Interviewer: An arginine sits on a strand of our target, a DUF1330 domain-containing protein from Gordonia sp., between a glutamate and a largely hydrophobic stretch. The binder facing it is a nanobody, numbered sequentially along its chain.

The target sequence: MELCCLIWATQGNAEGATEYEDEVLALLPDYGGEVVARAIGPGLDDMPHETQFLRLPDQQSLDAYLGDPRRLELNDQREELIERTIVYPVRVTGHR

The starting nanobody: EVQLVESGGGLVQAGGSLRLSCVASGIKRGRLDLAWYRQPPGNERDWVATIWGRYTNYADSVKGRFTVSRDNAKNTLYLQMNSLEPEDTATYYCWDHNNFIWGQGTLVTVSS

Predicted structure:
Amino acid sequence: MELCCLIWATQGNAEGATEYEDEVLALLPDYGGEVVARAIGPGLDDMPHETQFLRLPDQQSLDAYLGDPRRLELNDQREELIERTIVYPVRVTGHR
Amino acid sequence: EVQLVESGGGLVQAGGSLRLSCVASGIKRGRLDLAWYRQPPGNERDWVATIWGRYTNYADSVKGRFTVSRDNAKNTLYLQMNSLEPEDTATYYCWDHNNFIWGQGTLVTVSS
């Protein structure tokens, strides 16, 4: 399954949010997942700070990744650094 | 603490309609960034619809028949289901994108 993940950082925390995302995305391979693409922008107005395209085997793998104790240990940091998250299924296609 | 409670499920004849509700409590920052999923009997949970900001996205299987909406004053997400088919039979779940929390689910049974 392929996912689009949109991430907004809390005000003034763009670097911290990126560092947090670095840590949690590093866990994806343990669940058979990968980062297909990751775009980091300025996060102006209503635009997300990060747009991530992820690939995981199935919904169970995603649920396990989101419930990983290593992610849960970072929940206080996430609460401080991440303003908003949106996740929805997509189809990632080639671009030639 | 965010909690999600779905309701509105039941038995309906094919071609009928139902409206599901998901009432959220403990929502911070005043935003309802929620999605609908469903789990057909004996199958994995499938995405149905997402609403955020002014945007709505739907699974192909429900597009044109289901409409997601929300009432921020009531902290409630809705799923209007029209032209129901037996293949829509499932437990329907509400999911919070921000806290990764599921509701308990509400059962929808569509008979032929």

What kind of evidence do we have?

Designer: Every structure and outcome here is computed, and none has been checked by experiment. Each round mutates the working design, meaning the best one so far.

Interviewer: Is binding preserved in the F100D variant?

Designer: No, it's predicted to be greatly reduced. F100 in CDR3 rests against target L66 and R78, and with aspartate no reliable pose emerges. A short, charged side chain probably cannot replace the ring's nonpolar surface, even with an arginine nearby.

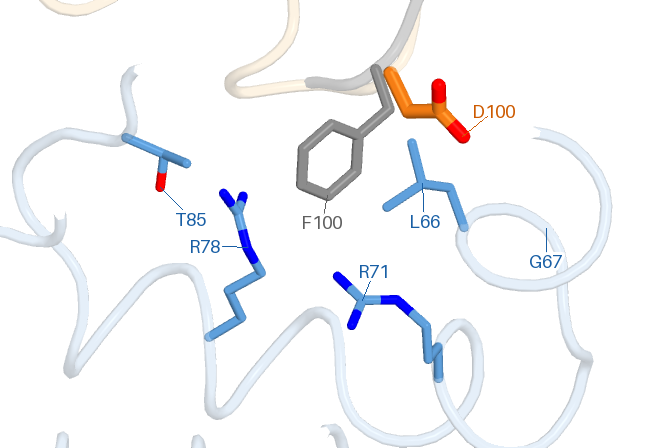
F100D is overlaid on the earlier pose near target L66 and R78, with the old side chain gray, the new one orange and target residues blue. Here and below, any dashes link polar atoms that lie close in one sampled model; the text counts only contacts that most of the models share.

Interviewer: Choose one label for W52H/W95F: beneficial, detrimental or neutral.

Designer: Strongly detrimental, by prediction. W52 in CDR2 covers target L6, W8 and I86, while W95 in CDR3 meets target V87. With both rings smaller, the complex becomes uncertain, though I can't separate their effects.

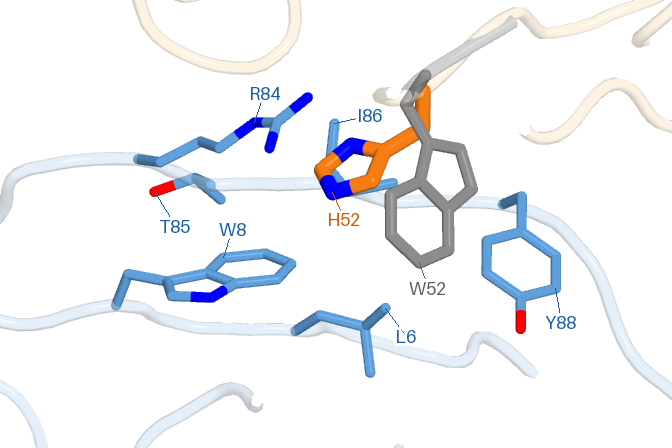
W52H is overlaid on the earlier pose beside target L6, W8 and I86.

Interviewer: Does T50S reduce affinity for the target?

Designer: Yes, computed affinity falls sharply. T50 in CDR2 only grazes target V87 and Y88, yet removing its methyl group leaves no dependable pose. The contacts don't explain so large an effect.

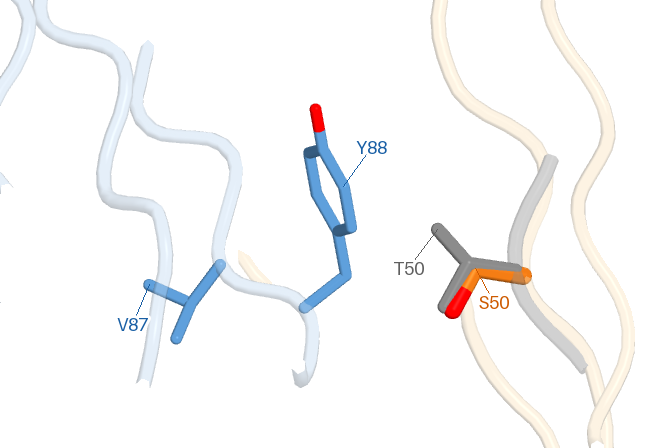
T50S is overlaid on the earlier pose near target V87 and Y88.

Interviewer: Is it true that H97T would leave binding unaffected?

Designer: No, binding is expected to rise, and H97T enters the working design. In CDR3, histidine lies against target I86 and V87 and hydrogen-bonds to the V87 backbone. Threonine keeps that bond and the I86 contact, and adds a bond to the backbone of target T85. Its small polar side chain seems to suit the strand. Binder W95 also gains contact with target L66, and binder F100 with target T85.

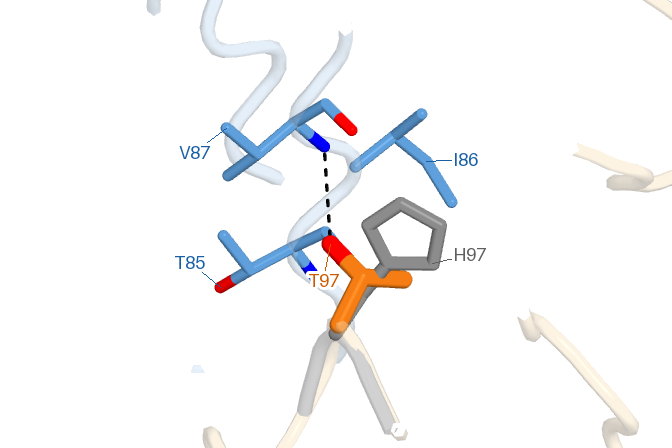
H97T is shown with target T85, I86 and V87.

Interviewer: If T97L were built, would it beat the working design?

Designer: Probably not; it's predicted to fall far short. Leucine has no hydroxyl to offer the backbone of target T85 and V87, which may be why the nanobody can no longer be placed with confidence.

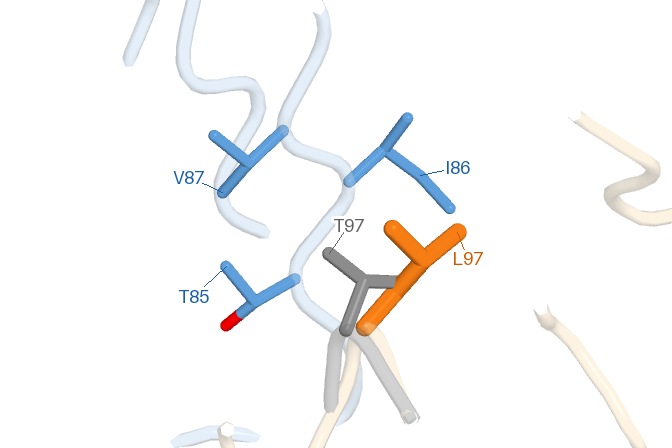
T97L appears alongside target T85, I86 and V87.

Interviewer: Is binding preserved with R31Y/D33Y?

Designer: No, modelled binding is much weaker. In CDR1, R31 forms a salt bridge with target E83, and D33 forms one with target R84, the arginine you mentioned. Two bulky, neutral rings can supply neither bridge, and no convincing pose remains. Either mutation could be responsible.

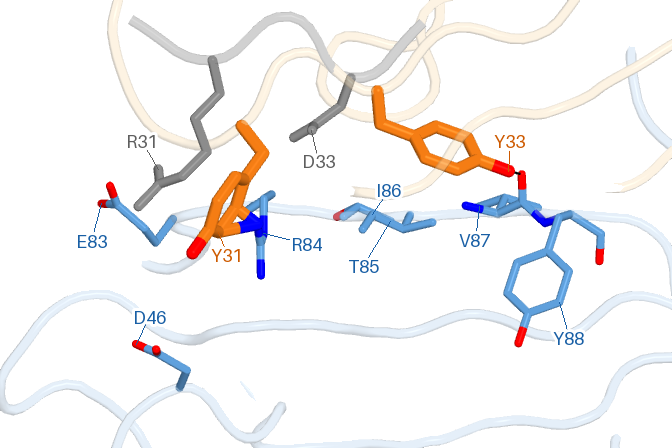
R31Y/D33Y is shown with target E83, R84 and I86.

Interviewer: Would you call W52K beneficial, detrimental or neutral?

Designer: Severely detrimental in the prediction. The tryptophan's fit against target L6, W8 and I86 gives way to an uncertain pose. That greasy patch presumably prefers a broad ring to a flexible, charged chain.

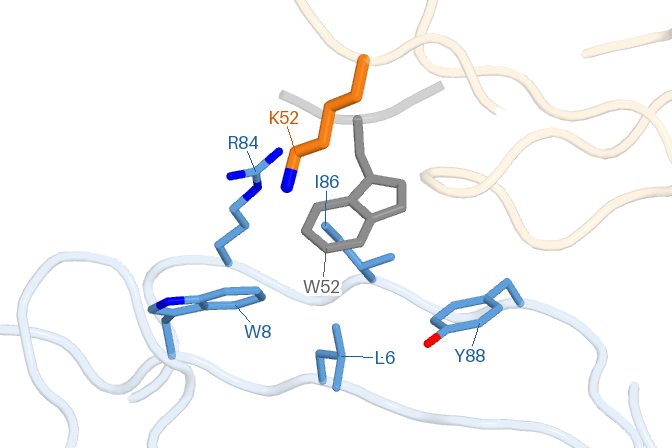
W52K is drawn beside target L6, W8 and I86.

Interviewer: Does N98L lower affinity?

Designer: Yes, predicted affinity drops steeply. N98 in CDR3 contacts target R84, hydrogen-bonds to the backbone of target T85, and bonds to target R78 through its own backbone. Leucine yields no trustworthy pose, suggesting that this spot needs a polar side chain.

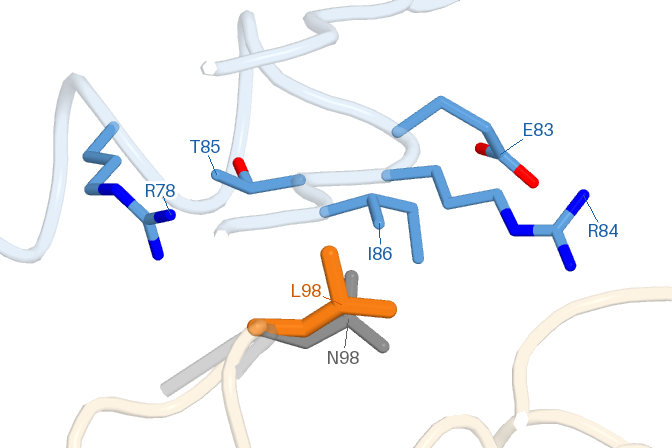
N98L is overlaid on the earlier pose near target R78, R84 and T85.

Interviewer: Would R31D leave binding unaffected?

Designer: Yes, essentially unaffected in the model, so the working design keeps R31. That arginine pairs with target E83 but also lies against the like-charged target R84. Aspartate makes no lasting contact, so losing both an attraction and a repulsion may cancel out. Meanwhile, binder R29 shifts its packing from target E83 to R84, bringing its own positive charge close.

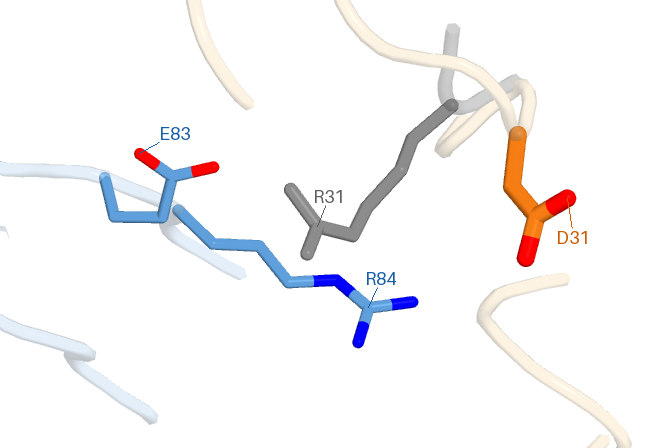
R31D is shown with target E83 and R84.

Interviewer: Assuming G53D/N57L were built, would it outdo the working design?

Designer: Most likely, yes, according to the prediction, and both CDR2 mutations carry forward. Glycine hardly reaches target R84, whereas aspartate forms a salt bridge with it. Binder N57 has no stable contact at this stage, while leucine settles against target Y88. Either gain could matter, and the pair comes out ahead even though binder T97 loses its contact with target I86 and its bond to target V87.

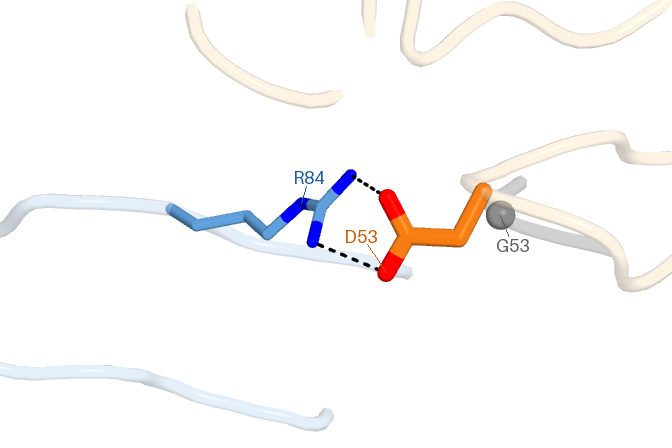
G53D is drawn with target R84.

Interviewer: Does binding hold up with Y55H?

Designer: Yes, predicted binding is essentially preserved. Neither ring at this CDR2 position engages the target consistently. Framework E44 gains a hydrogen bond to the backbone of target Q60 without evident benefit, so Y55 stays.

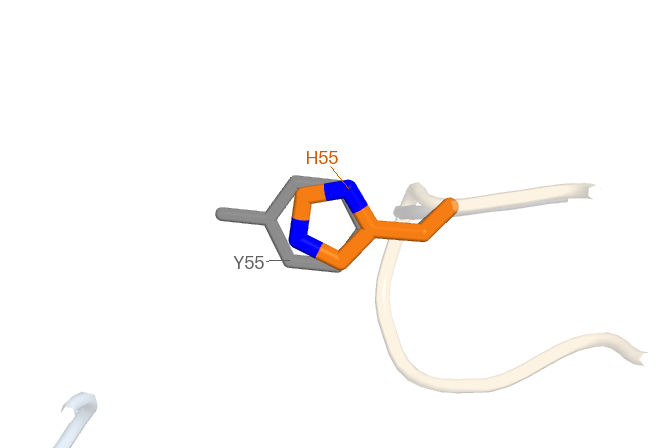
Y55H is shown with no target residue close enough to draw.

Interviewer: Which label fits R29G: beneficial, detrimental or neutral?

Designer: Neutral, as computed. R29 in CDR1 has a salt bridge and packing with target E83, plus a hydrogen bond to the backbone of target E79. Glycine gives these up, and binder R31 stops packing against E83 too. Those contacts appear dispensable, but with nothing gained, R29 remains.

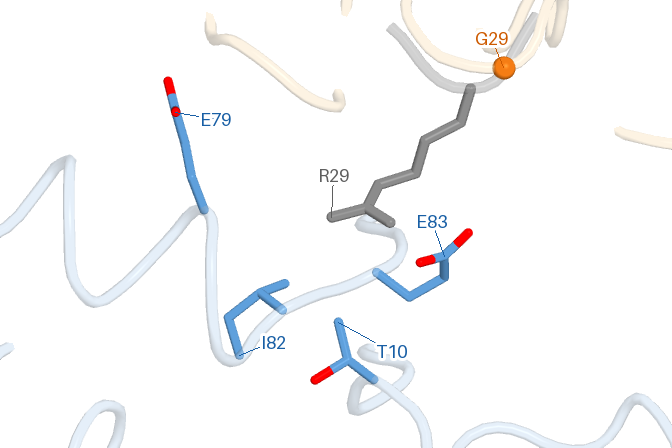
R29G appears near target E79, I82 and E83.

Interviewer: Does D33A/T97F reduce affinity?

Designer: Yes, expected affinity is far lower. Alanine cannot form the salt bridge to target R84, and phenylalanine lacks a hydroxyl for the backbone of target T85. The pose is unreliable, and this round can't apportion the damage.

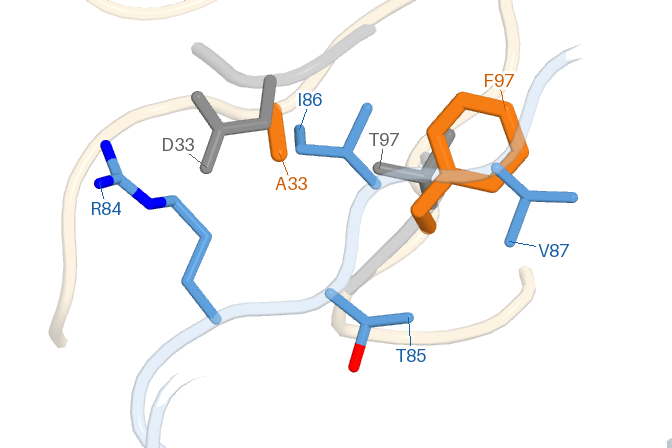
D33A/T97F is shown along target R84, T85, I86 and V87.

Interviewer: Is it true that D33Y alone would make no difference?

Designer: No, predicted binding drops a long way. Tyrosine still touches target R84 and I86, but a hydrogen bond replaces the salt bridge to R84. Binder R31 also loses its packing and salt bridge with target E83, so the ring may disturb its neighbour as well as removing a charge.

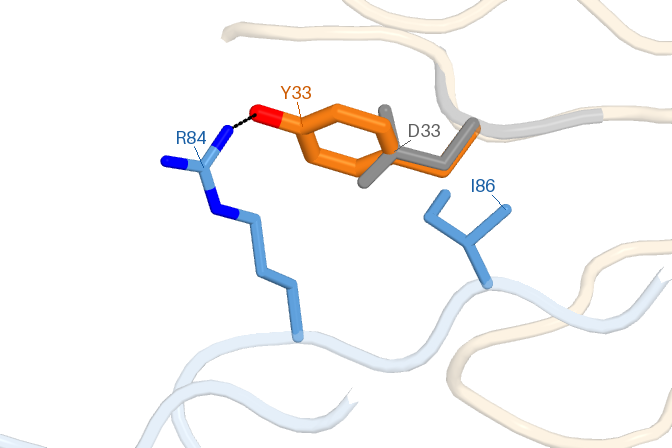
D33Y is drawn beside target R84 and I86.

Interviewer: Would a T97Y variant beat the working design?

Designer: Probably not; it falls short in the model. Tyrosine lies across target T85, I86 and V87 but gives up the hydrogen bond to the T85 backbone. Binder R31 and D33 lose packing too. The added surface apparently doesn't repay those losses.

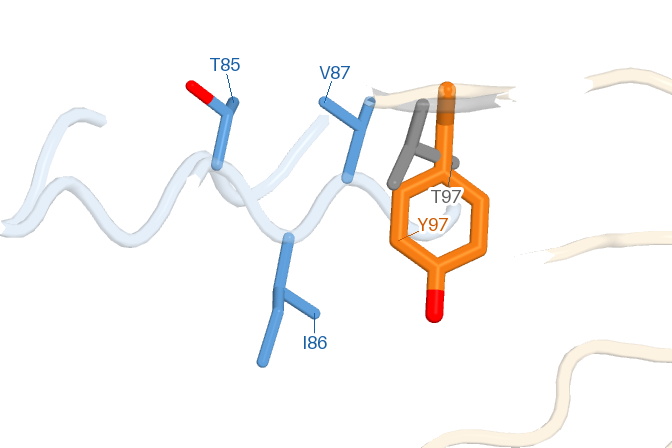
T97Y is shown against target T85, I86 and V87.

Interviewer: Is binding preserved with R29Y/F100H?

Designer: No, it's predicted to be much weaker. In the working design, R29 engages target E79 and E83, and F100 rests on target L66, R78 and T85; the variant has no reliable pose. Since position 29 tolerates glycine, the more polar ring at 100 is the likelier cause, but neither mutation is tested alone.

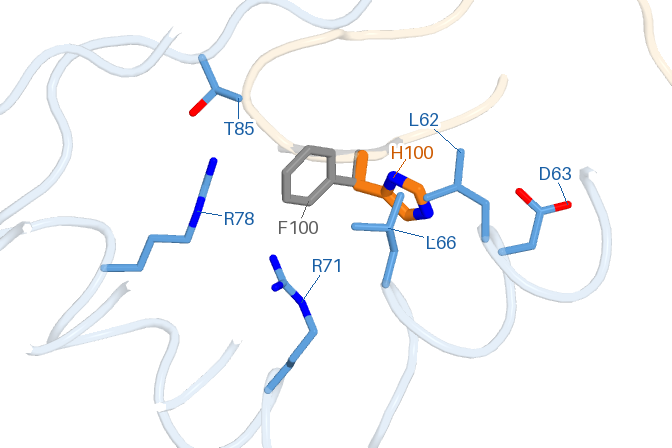
F100H is overlaid on the earlier pose near target L66, R78 and T85.

Interviewer: And D33N: beneficial, detrimental or neutral?

Designer: Detrimental, in the computed complex. Asparagine keeps the contact with target I86 but loses the salt bridge and packing with target R84. Since it is nearly the shape of aspartate, this points to the value of the charge.

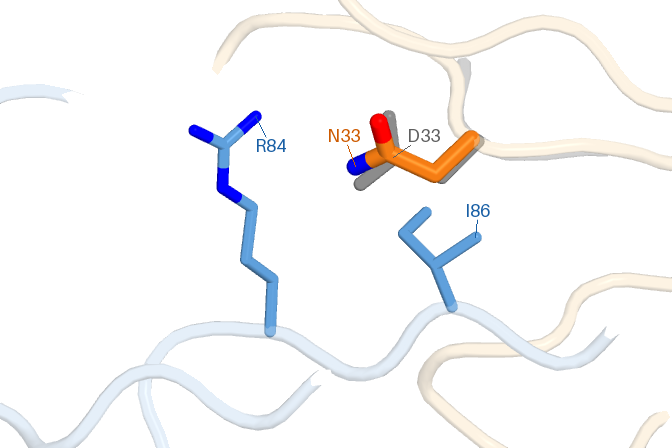
D33N appears with target R84 and I86.

Interviewer: Does D33Q reduce affinity?

Designer: Yes, modelled affinity decreases. Glutamine keeps contact with target R84 and I86 and hydrogen-bonds to the arginine. A neutral hydrogen bond seems a poor substitute for the salt bridge, so D33 stays.

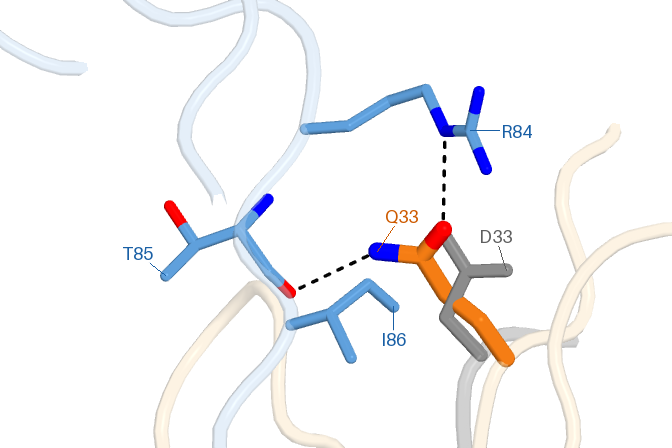
D33Q is drawn with target R84, T85 and I86.

Interviewer: Would N99S leave binding unaffected?

Designer: No, predicted binding rises, and the mutation is kept. N99 in CDR3 only brushes target R78, serine has no persistent contact, and binder F100 loses its contact with target T85. None of that accounts for the gain.

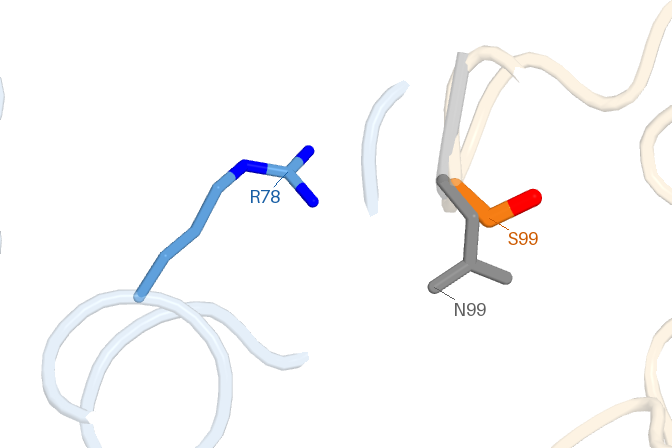
N99S is shown near target R78.

Interviewer: Which design comes out best overall?

Designer: The one carrying G53D/N57L/H97T/N99S. It has a confidently modelled interface and is predicted to bind far better than the starting nanobody.

Its sequence: EVQLVESGGGLVQAGGSLRLSCVASGIKRGRLDLAWYRQPPGNERDWVATIWDRYTLYADSVKGRFTVSRDNAKNTLYLQMNSLEPEDTATYYCWDTNSFIWGQGTLVTVSS

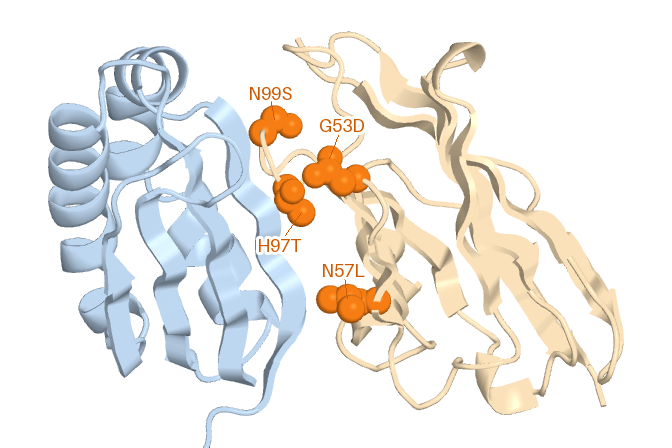
The whole final complex shows the target in pale blue and the binder in pale orange, with side chains that differ from the start as orange spheres.

Interviewer: So what does this target want from a binder?

Designer: The predictions favor negative charge beside target R84. Aspartate at binder position 33 beats every replacement tried, and a second at 53 is favored together with a leucine at 57 that meets target Y88.

Along the target's backbone at T85, they favor compact hydrogen-bonding side chains: threonine at binder 97 and asparagine at 98. On either side they favor aromatic rings, with binder W52 on target I86 and Y88 in the final complex, and binder F100 on target L66 and R78. Binder W95 covers target L66 and V87, though it is never changed alone. Threonine at 50 and serine at 99 are preferred for reasons the contacts don't reveal, while binder positions 29, 31 and 55 each tolerate the one substitution tried there in isolation.

The predictions disfavor neutralizing position 33, putting bulky or greasy side chains at 97 or 98, and trading the rings at 52 or 100 for charged residues.